# Reshaping a nanobody against a RelE/ParE family toxin

The nanobody covered a largely helical surface of a type II toxin-antitoxin RelE/ParE family toxin from Gordonibacter urolithinfaciens, a patch of aliphatic and aromatic side chains bordered by glutamates. All structures and binding effects described here were predicted by computation, not measured.

Target: MPKVIISEEFVEATAEVYSERVFNDLYRLVEMLEALPELGSTELPYAIKKRFGKDCRKIVIAPFDILYRYDKVEDTVYVAALIHQRRVH

Starting nanobody: QVQLVESGGALVQPGGSLRLSCAASGFTSRPTGVRWYRQAPGKEREWVAGMFVRYDATSYEDSVKGRFTISRDDARNTVYLQMNSLKPEDTAVYYCNVYAGRNYWGQGTQVTVSS

Predicted complex (target, then binder):
């Protein structure tokens, strides 16, 4: 199974998750990436790929997007960001 | 019955240290997230530190980074906040928050940093 590394930015962003359902879904998703690291969509805007890398992937747990990447060479998942869909800043 | 009980709050001089404890009991689900918040008089509650338990992934609010450390002892079902180099600005009621299928909050412990 791949190694999973969670960014400080992601952990901090979870402070804004007040829904028990959403938080539980986030936890389950990160664990699922250990088994299925290529689960997320690679269909992302160029601007996102420029910021987070061309191998960046997205999974949606409304109202959030989870951005991560999977490095096949190192067999490592990097959970990079948790972004609220309605907070464009 | 699920309970979170914070302890360890005290009056301490600037530069001192305290270790806060958050003892958990009655949980039927494994904790997945742990967070510490604080609320100073006349201010809104603010996030201080968090941990994504399975991966030991932590983060800290900028003003406490390098001074505070979140940790856990699974055998005792207890979460800690080690607070070093305390400043008057750290004076607040500190709250433990644990997610284990739902959010649970402790009742808070008072930390006062004063000369």
């Amino acid at each position: 199974m791949p190694k999973v590394i969670i960014s400080e930015e992601f952990v901090e962003a979870t402070a804004e998750v007040y829904s028990e359902r959403v938080f539980n879904d986030l936890y389950r998703l990160v664990e699922m990436l250990e088994a299925l690291p290529e689960l997320g969509s690679t269909e992302l805007p160029y601007a996102i790929k420029k910021r987070f890398g061309k191998d960046c992937r997205k999974i949606v747990i409304a109202p959030f997007d989870i951005l991560y990447r999977y490095d096949k060479v190192e067999d490592t998942v990097y959970v990079a960001a948790l972004i609220h869909q309605r907070r464009v800043h | 019955q699920v309970q979170l009980v914070e302890s360890g709050g005290a009056l301490v001089q600037p530069g001192g240290s305290l270790r806060l404890s958050c003892a958990a009991s009655g949980f039927t689900s494994r904790p997945t997230g742990v967070r510490w918040y604080r609320q100073a008089p006349g201010k809104e509650r603010e996030w201080v530190a968090g941990m994504f338990v399975r991966y030991d992934a932590t983060s800290y609010e900028d003003s406490v980074k390098g001074r505070f450390t979140i940790s856990r002892d699974d055998a005792r079902n207890t979460v800690y906040l080690q607070m070093n180099s305390l400043k008057p600005e750290d004076t607040a009621v500190y709250y433990c928050n644990v997610y284990a299928g739902r959010n649970y909050w402790g009742q808070g412990t008072q930390v006062t940093v004063s000369s």

Numbering is sequential along each chain rather than by an antibody scheme. At the outset, the nanobody's CDR2 lay over target V4, I6, F10 and E34, its CDR1 reached target T14 and Y27, and its CDR3 met target E20, F23 and N24. Every swap below was made in the nanobody, on the current lead.

## 1. F52Y

In CDR2, F52 rested against target I6, F10 and Y27. Tyrosine here was predicted to boost binding greatly, and this design became the current lead. Y52 kept those contacts, reached target V30 and hydrogen-bonded to target E31. Its hydroxyl probably suited the boundary between hydrophobic and acidic surface, adding a polar link without sacrificing the ring.

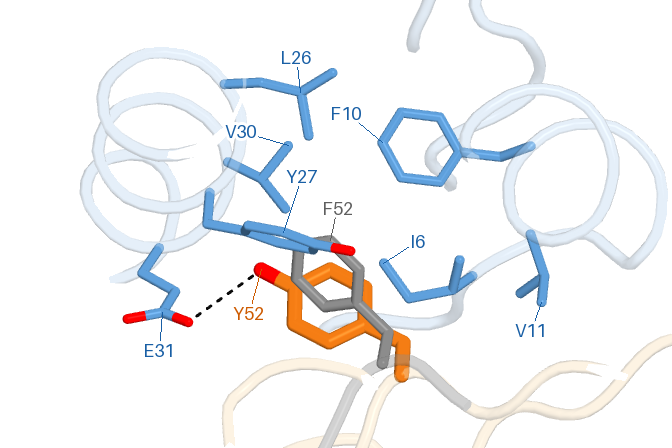
F52Y beside target I6, F10, Y27, V30 and E31, with the old side chain gray, the new one orange and target residues blue. Here and below, any dashes link polar atoms that lie close in one sampled model; only those that persist from model to model count as bonds in the text.

## 2. Y52S/Y55F

Y52 spanned target I6 to E31, while its CDR2 neighbor Y55 touched target V4, I6, E31 and E34, hydrogen-bonding to the last. Predicted binding was far weaker. No reliable pose emerged, so new contacts could not be assigned. Losing the ring at 52, the hydroxyl at 55, or both may have undermined the loop's hold.

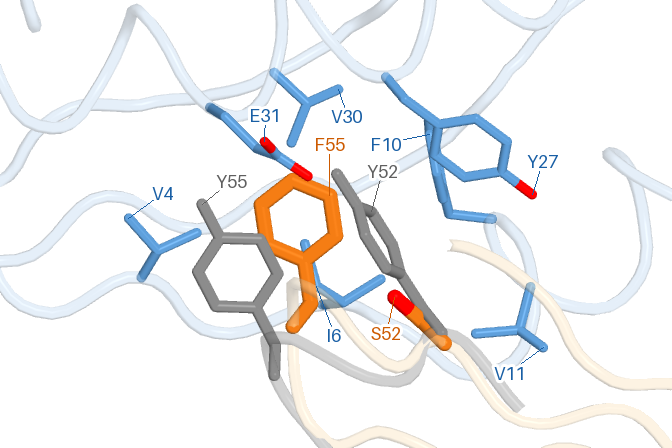
Y52S/Y55F laid onto the earlier pose, near target V4, I6, F10, Y27 and E31.

## 3. G33F/R54K/Y99V

G33 in CDR1 only grazed target Y27, and R54 in CDR2 formed a salt bridge with target E34. Y99 in CDR3 lay against target F23 and Y27, with hydrogen bonds to N24 and the E20 backbone. Predicted binding was essentially unchanged, and the current lead stayed. F33 met target F23, K54 paired with E31 and E34, and V99 retained only F23. Gains and losses may have cancelled.

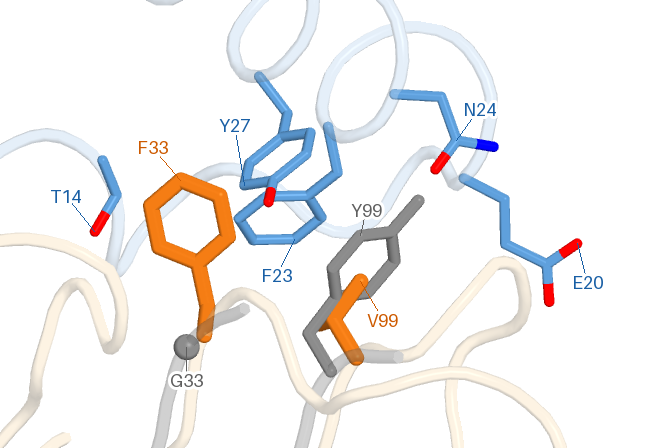
G33F and Y99V near target T14, E20, F23, N24 and Y27.

## 4. R54K

Besides pairing with target E34, R54 leaned on E31. Lysine alone was computed to be unfavorable. Although K54 formed salt bridges with both glutamates, Y52 lost its hydrogen bond to target E31 and Y55 lost contact with that residue. The extra charge pair may have come at its neighbors' expense.

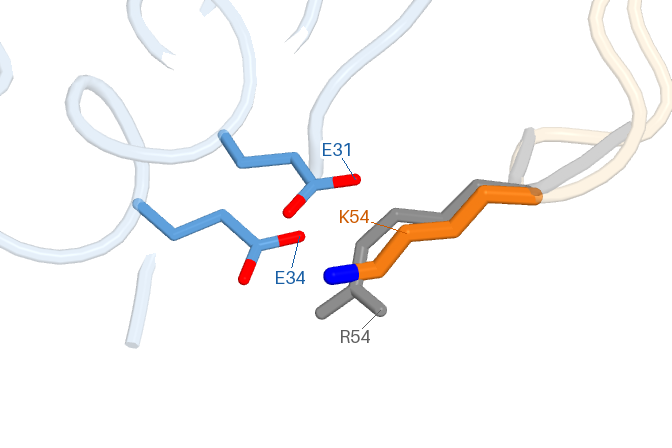
R54K beside target E31 and E34.

## 5. G33F/R54K

G33, lacking a side chain, scarcely reached target Y27, and R54 sat by target E31 and E34. This design was expected to be a stronger binder and became the current lead. F33 settled against target T14 and F23, K54 kept the E34 salt bridge, and nanobody R35 gained a hydrogen bond to T14. Since R54K alone had been unfavorable, the benefit likely came from the new ring filling space beside the target's helices.

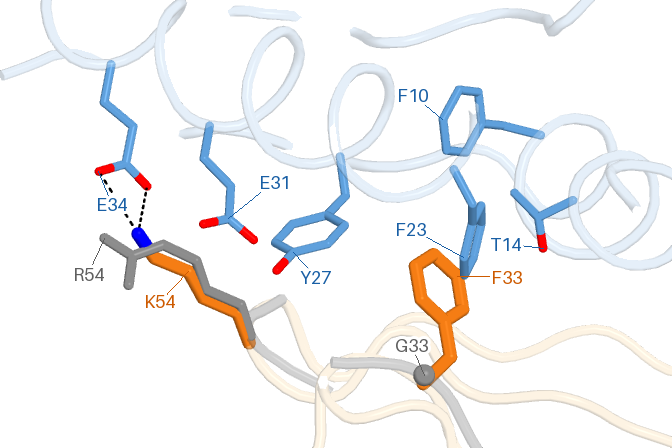
G33F/R54K near target T14, F23, Y27, E31 and E34.

## 6. T32S/Y99V

T32 in CDR1 touched target Y27, while Y99 contacted target E20, F23 and Y27 and hydrogen-bonded to N24. The pair was predicted to diminish binding. S32 still met Y27, but V99 reached only F23, and Y52 lost its bond to target E31. Valine probably left uncovered some surface that tyrosine had occupied.

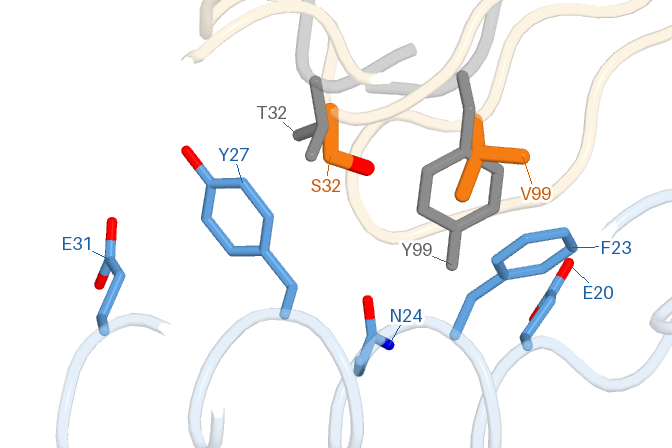
T32S/Y99V near target E20, F23, N24 and Y27.

## 7. N103W

N103 in CDR3 hydrogen-bonded through its backbone to target E20. Tryptophan was expected to reduce affinity. W103 kept that bond and added packing with target E20 and F23, but Y99 lost target Y27 and Y52 lost its E31 bond. Two large rings, at 99 and 103, may have competed for room around F23.

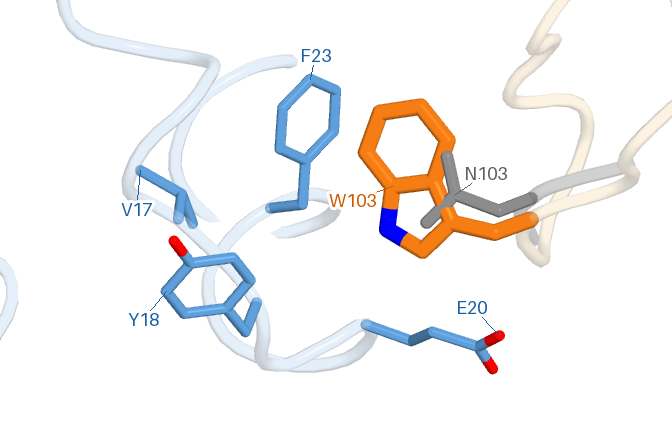
N103W beside target V17, Y18, E20 and F23.

## 8. F33N/K54E

F33 lay on target T14 and F23, and K54 paired with target E34. Predicted binding was weaker with these swaps. N33 hydrogen-bonded to T14 and still touched F23, while E54 hydrogen-bonded to target Y27 but sat close to E31 and E34. Charge repulsion and the lost ring were both plausible causes.

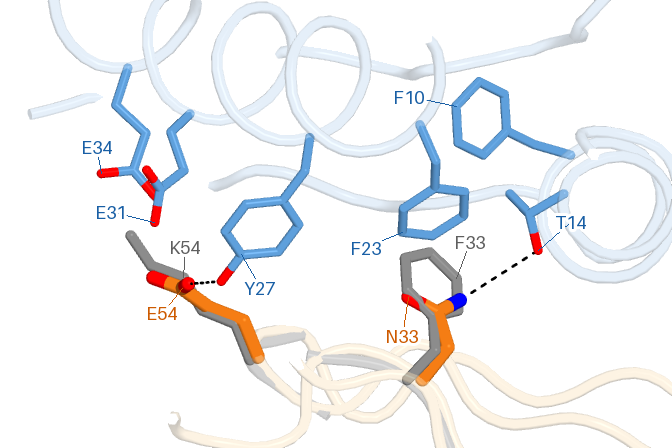
F33N/K54E near target T14, F23, Y27, E31 and E34.

## 9. T32S/Y99V/N103W

T32 touched target Y27, Y99 covered target E20, F23, N24 and Y27, and N103 made its backbone bond to E20. Together the swaps were expected to enhance affinity, and this design became the current lead. S32 stayed on Y27, V99 touched F23, and W103 spread across target Y18, E20 and F23. Nanobody F33 also reached Y27.

These same swaps had been unfavorable when divided between designs 6 and 7. A smaller residue at 99 probably let the tryptophan settle, and the tryptophan in turn made up for the surface tyrosine had covered.

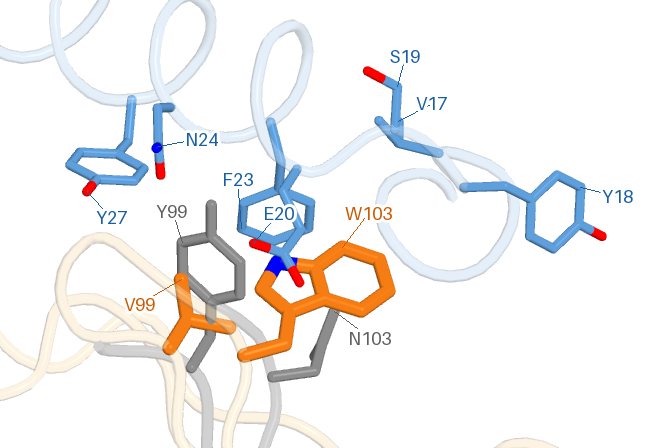
Y99V and N103W near target Y18, E20, F23, N24 and Y27.

## 10. S32T

S32 rested against target Y27. Restoring threonine left predicted binding about the same, so serine was retained. T32 also touched Y27, although F33 no longer did. The methyl group seemed to matter little, pointing to the CDR3 pair as the source of the gain in design 9.

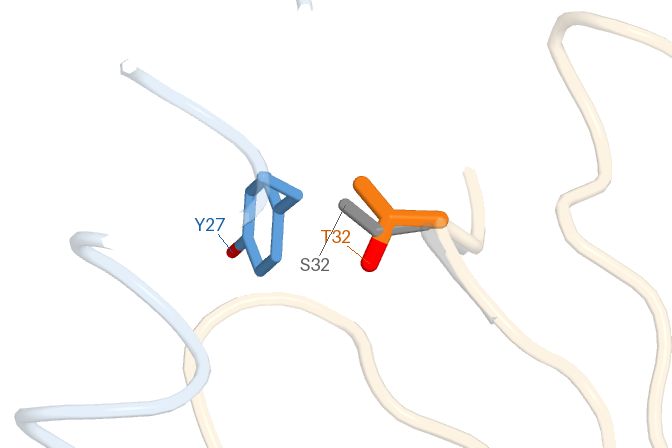
S32T beside target Y27.

## 11. S32W/Y55G

S32 contacted only target Y27, whereas Y55 stretched across target V4, I6, E31 and E34. This design was expected to be a much weaker binder. W32 reached target F23, L26 and Y27, but G55 made no lasting contact, and Y52 lost target F10. Removing the tyrosine probably cost an anchor, though the bulky tryptophan may also have disturbed the fit.

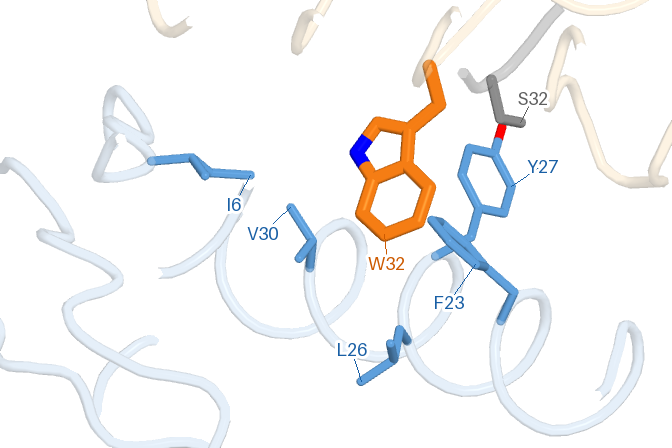
S32W near target F23, L26 and Y27.

## 12. F33N

The F33 ring lay against target T14, F23 and Y27. Asparagine was predicted to diminish binding sharply. N33 held on to F23 alone. This single swap suggested that the site needed a broad hydrophobic face, which a small amide could not supply.

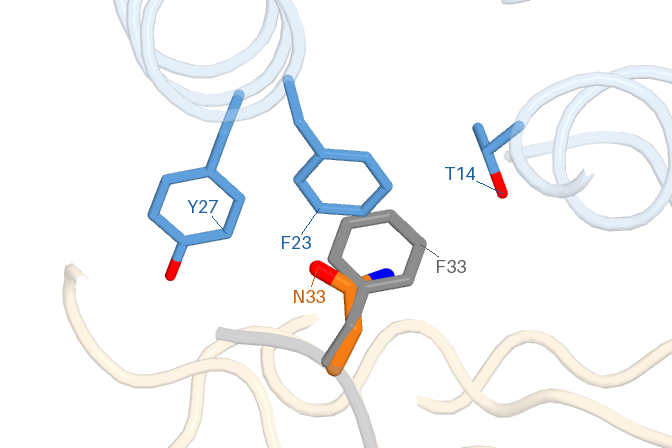
F33N beside target T14, F23 and Y27.

## 13. G101L/W103R

In CDR3, G101 made a backbone hydrogen bond to target N24, and W103 covered target Y18, E20 and F23. The combination was computed to be unfavorable. L101 kept the bond without adding packing. R103 touched Y18 and hydrogen-bonded to the backbone of target V17 and Y18, but left F23. Polar links may have been a poor substitute for the indole ring, although leucine could have contributed too.

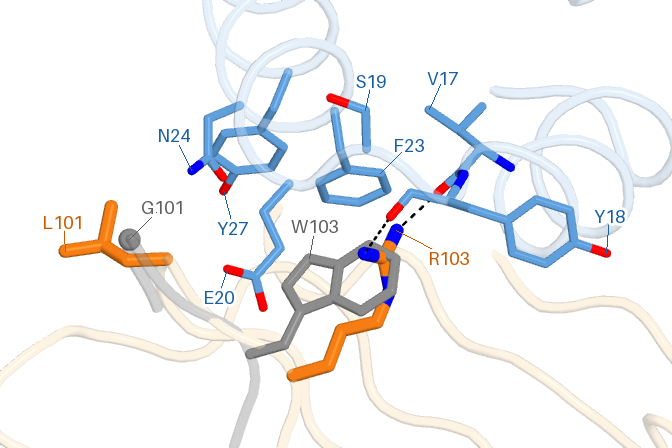
G101L/W103R near target V17, Y18, E20, F23 and N24.

## 14. Y52F/V99W/W103N

Y52 hydrogen-bonded to target E31 and the Y27 backbone, V99 touched target F23, and W103 covered Y18, E20 and F23. Predicted binding was weaker. F52 kept most of the packing but neither hydrogen bond, W99 met E20 and F23, and N103 made only a backbone bond to E20. The missing hydroxyl and the loss of Y18 contact were both possible causes, so the effect of W99 remained unclear.

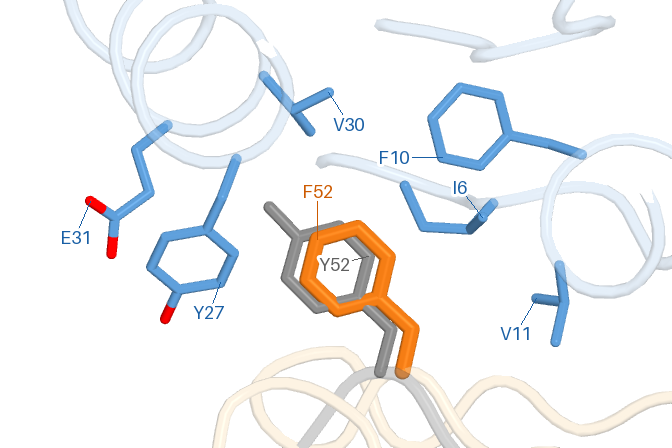
Y52F beside target I6, F10, Y27, V30 and E31.

## 15. R35S/A57W

R35 in CDR1 leaned on target F23, and A57 in CDR2 sat against target I6. These swaps were expected to reduce affinity greatly. The complex could not be modelled with confidence, leaving no contacts to explain the result. Tryptophan may have been too large for the alanine's site, or the arginine may have been needed.

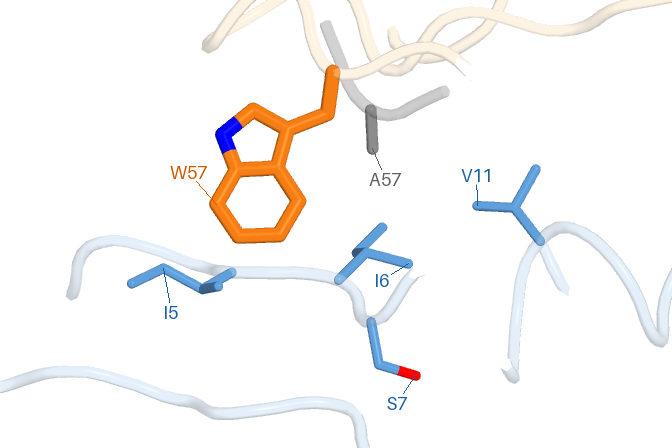
A57W near target I5, I6, S7 and V11.

## 16. V99I

V99 touched target F23. Isoleucine was computed to be roughly neutral, and valine stayed. I99 likewise met only F23, while F33 lost target Y27 and R35 lost F23. The extra carbon apparently found no useful new surface.

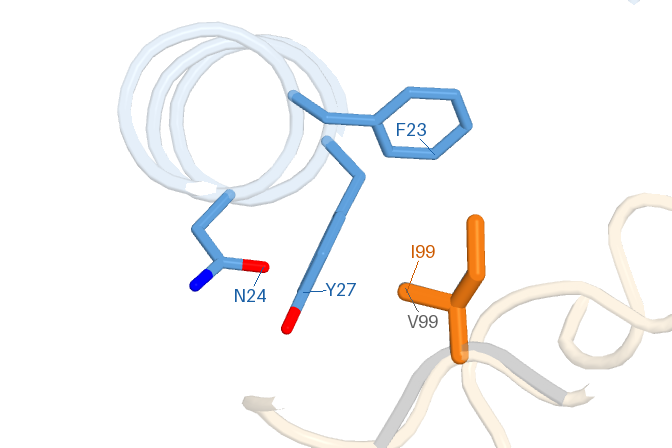
V99I near target F23, N24 and Y27.

## What the predictions favor

Design 9 was the best overall, carrying T32S/G33F/F52Y/R54K/Y99V/N103W, and was expected to be a far stronger binder than the starting nanobody.

Final nanobody: QVQLVESGGALVQPGGSLRLSCAASGFTSRPSFVRWYRQAPGKEREWVAGMYVKYDATSYEDSVKGRFTISRDDARNTVYLQMNSLKPEDTAVYYCNVVAGRWYWGQGTQVTVSS

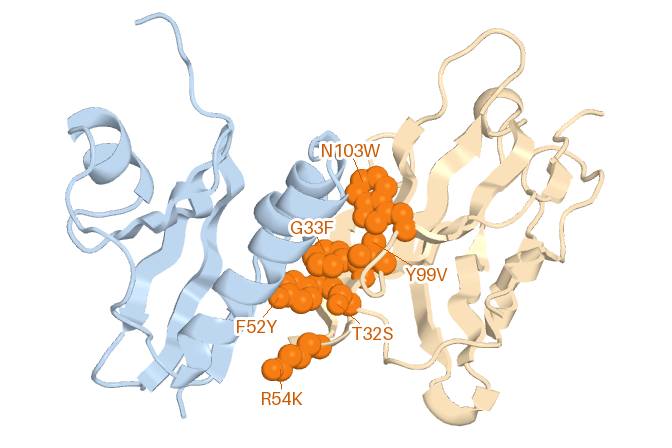
The final complex, with the target pale blue, the nanobody pale orange and side chains that differ from the start as orange spheres.

The predictions favored aromatic coverage of the target's hydrophobic patch, with polar groups facing its acidic rim. The clearest preferences were nanobody Y52, covering target I6 and F10 with its hydroxyl at E31, and nanobody F33, against target T14, F23 and Y27. Nanobody Y55 appeared worth keeping over target V4, I6 and E34, though it was never changed alone. Nanobody position 54 suited a positive charge near target E34, with no evidence that lysine improved on arginine.

In CDR3, the favored arrangement was tryptophan at 103, across target Y18, E20 and F23, paired with valine or isoleucine at 99. Nanobody position 32 accepted serine or threonine.

The predictions argued against a small polar residue at 33 and against tyrosine at 99 alongside W103. More tentatively, because these swaps came with others, they disfavored an acid at 54, removal of the CDR2 rings, and losing R35 while enlarging A57.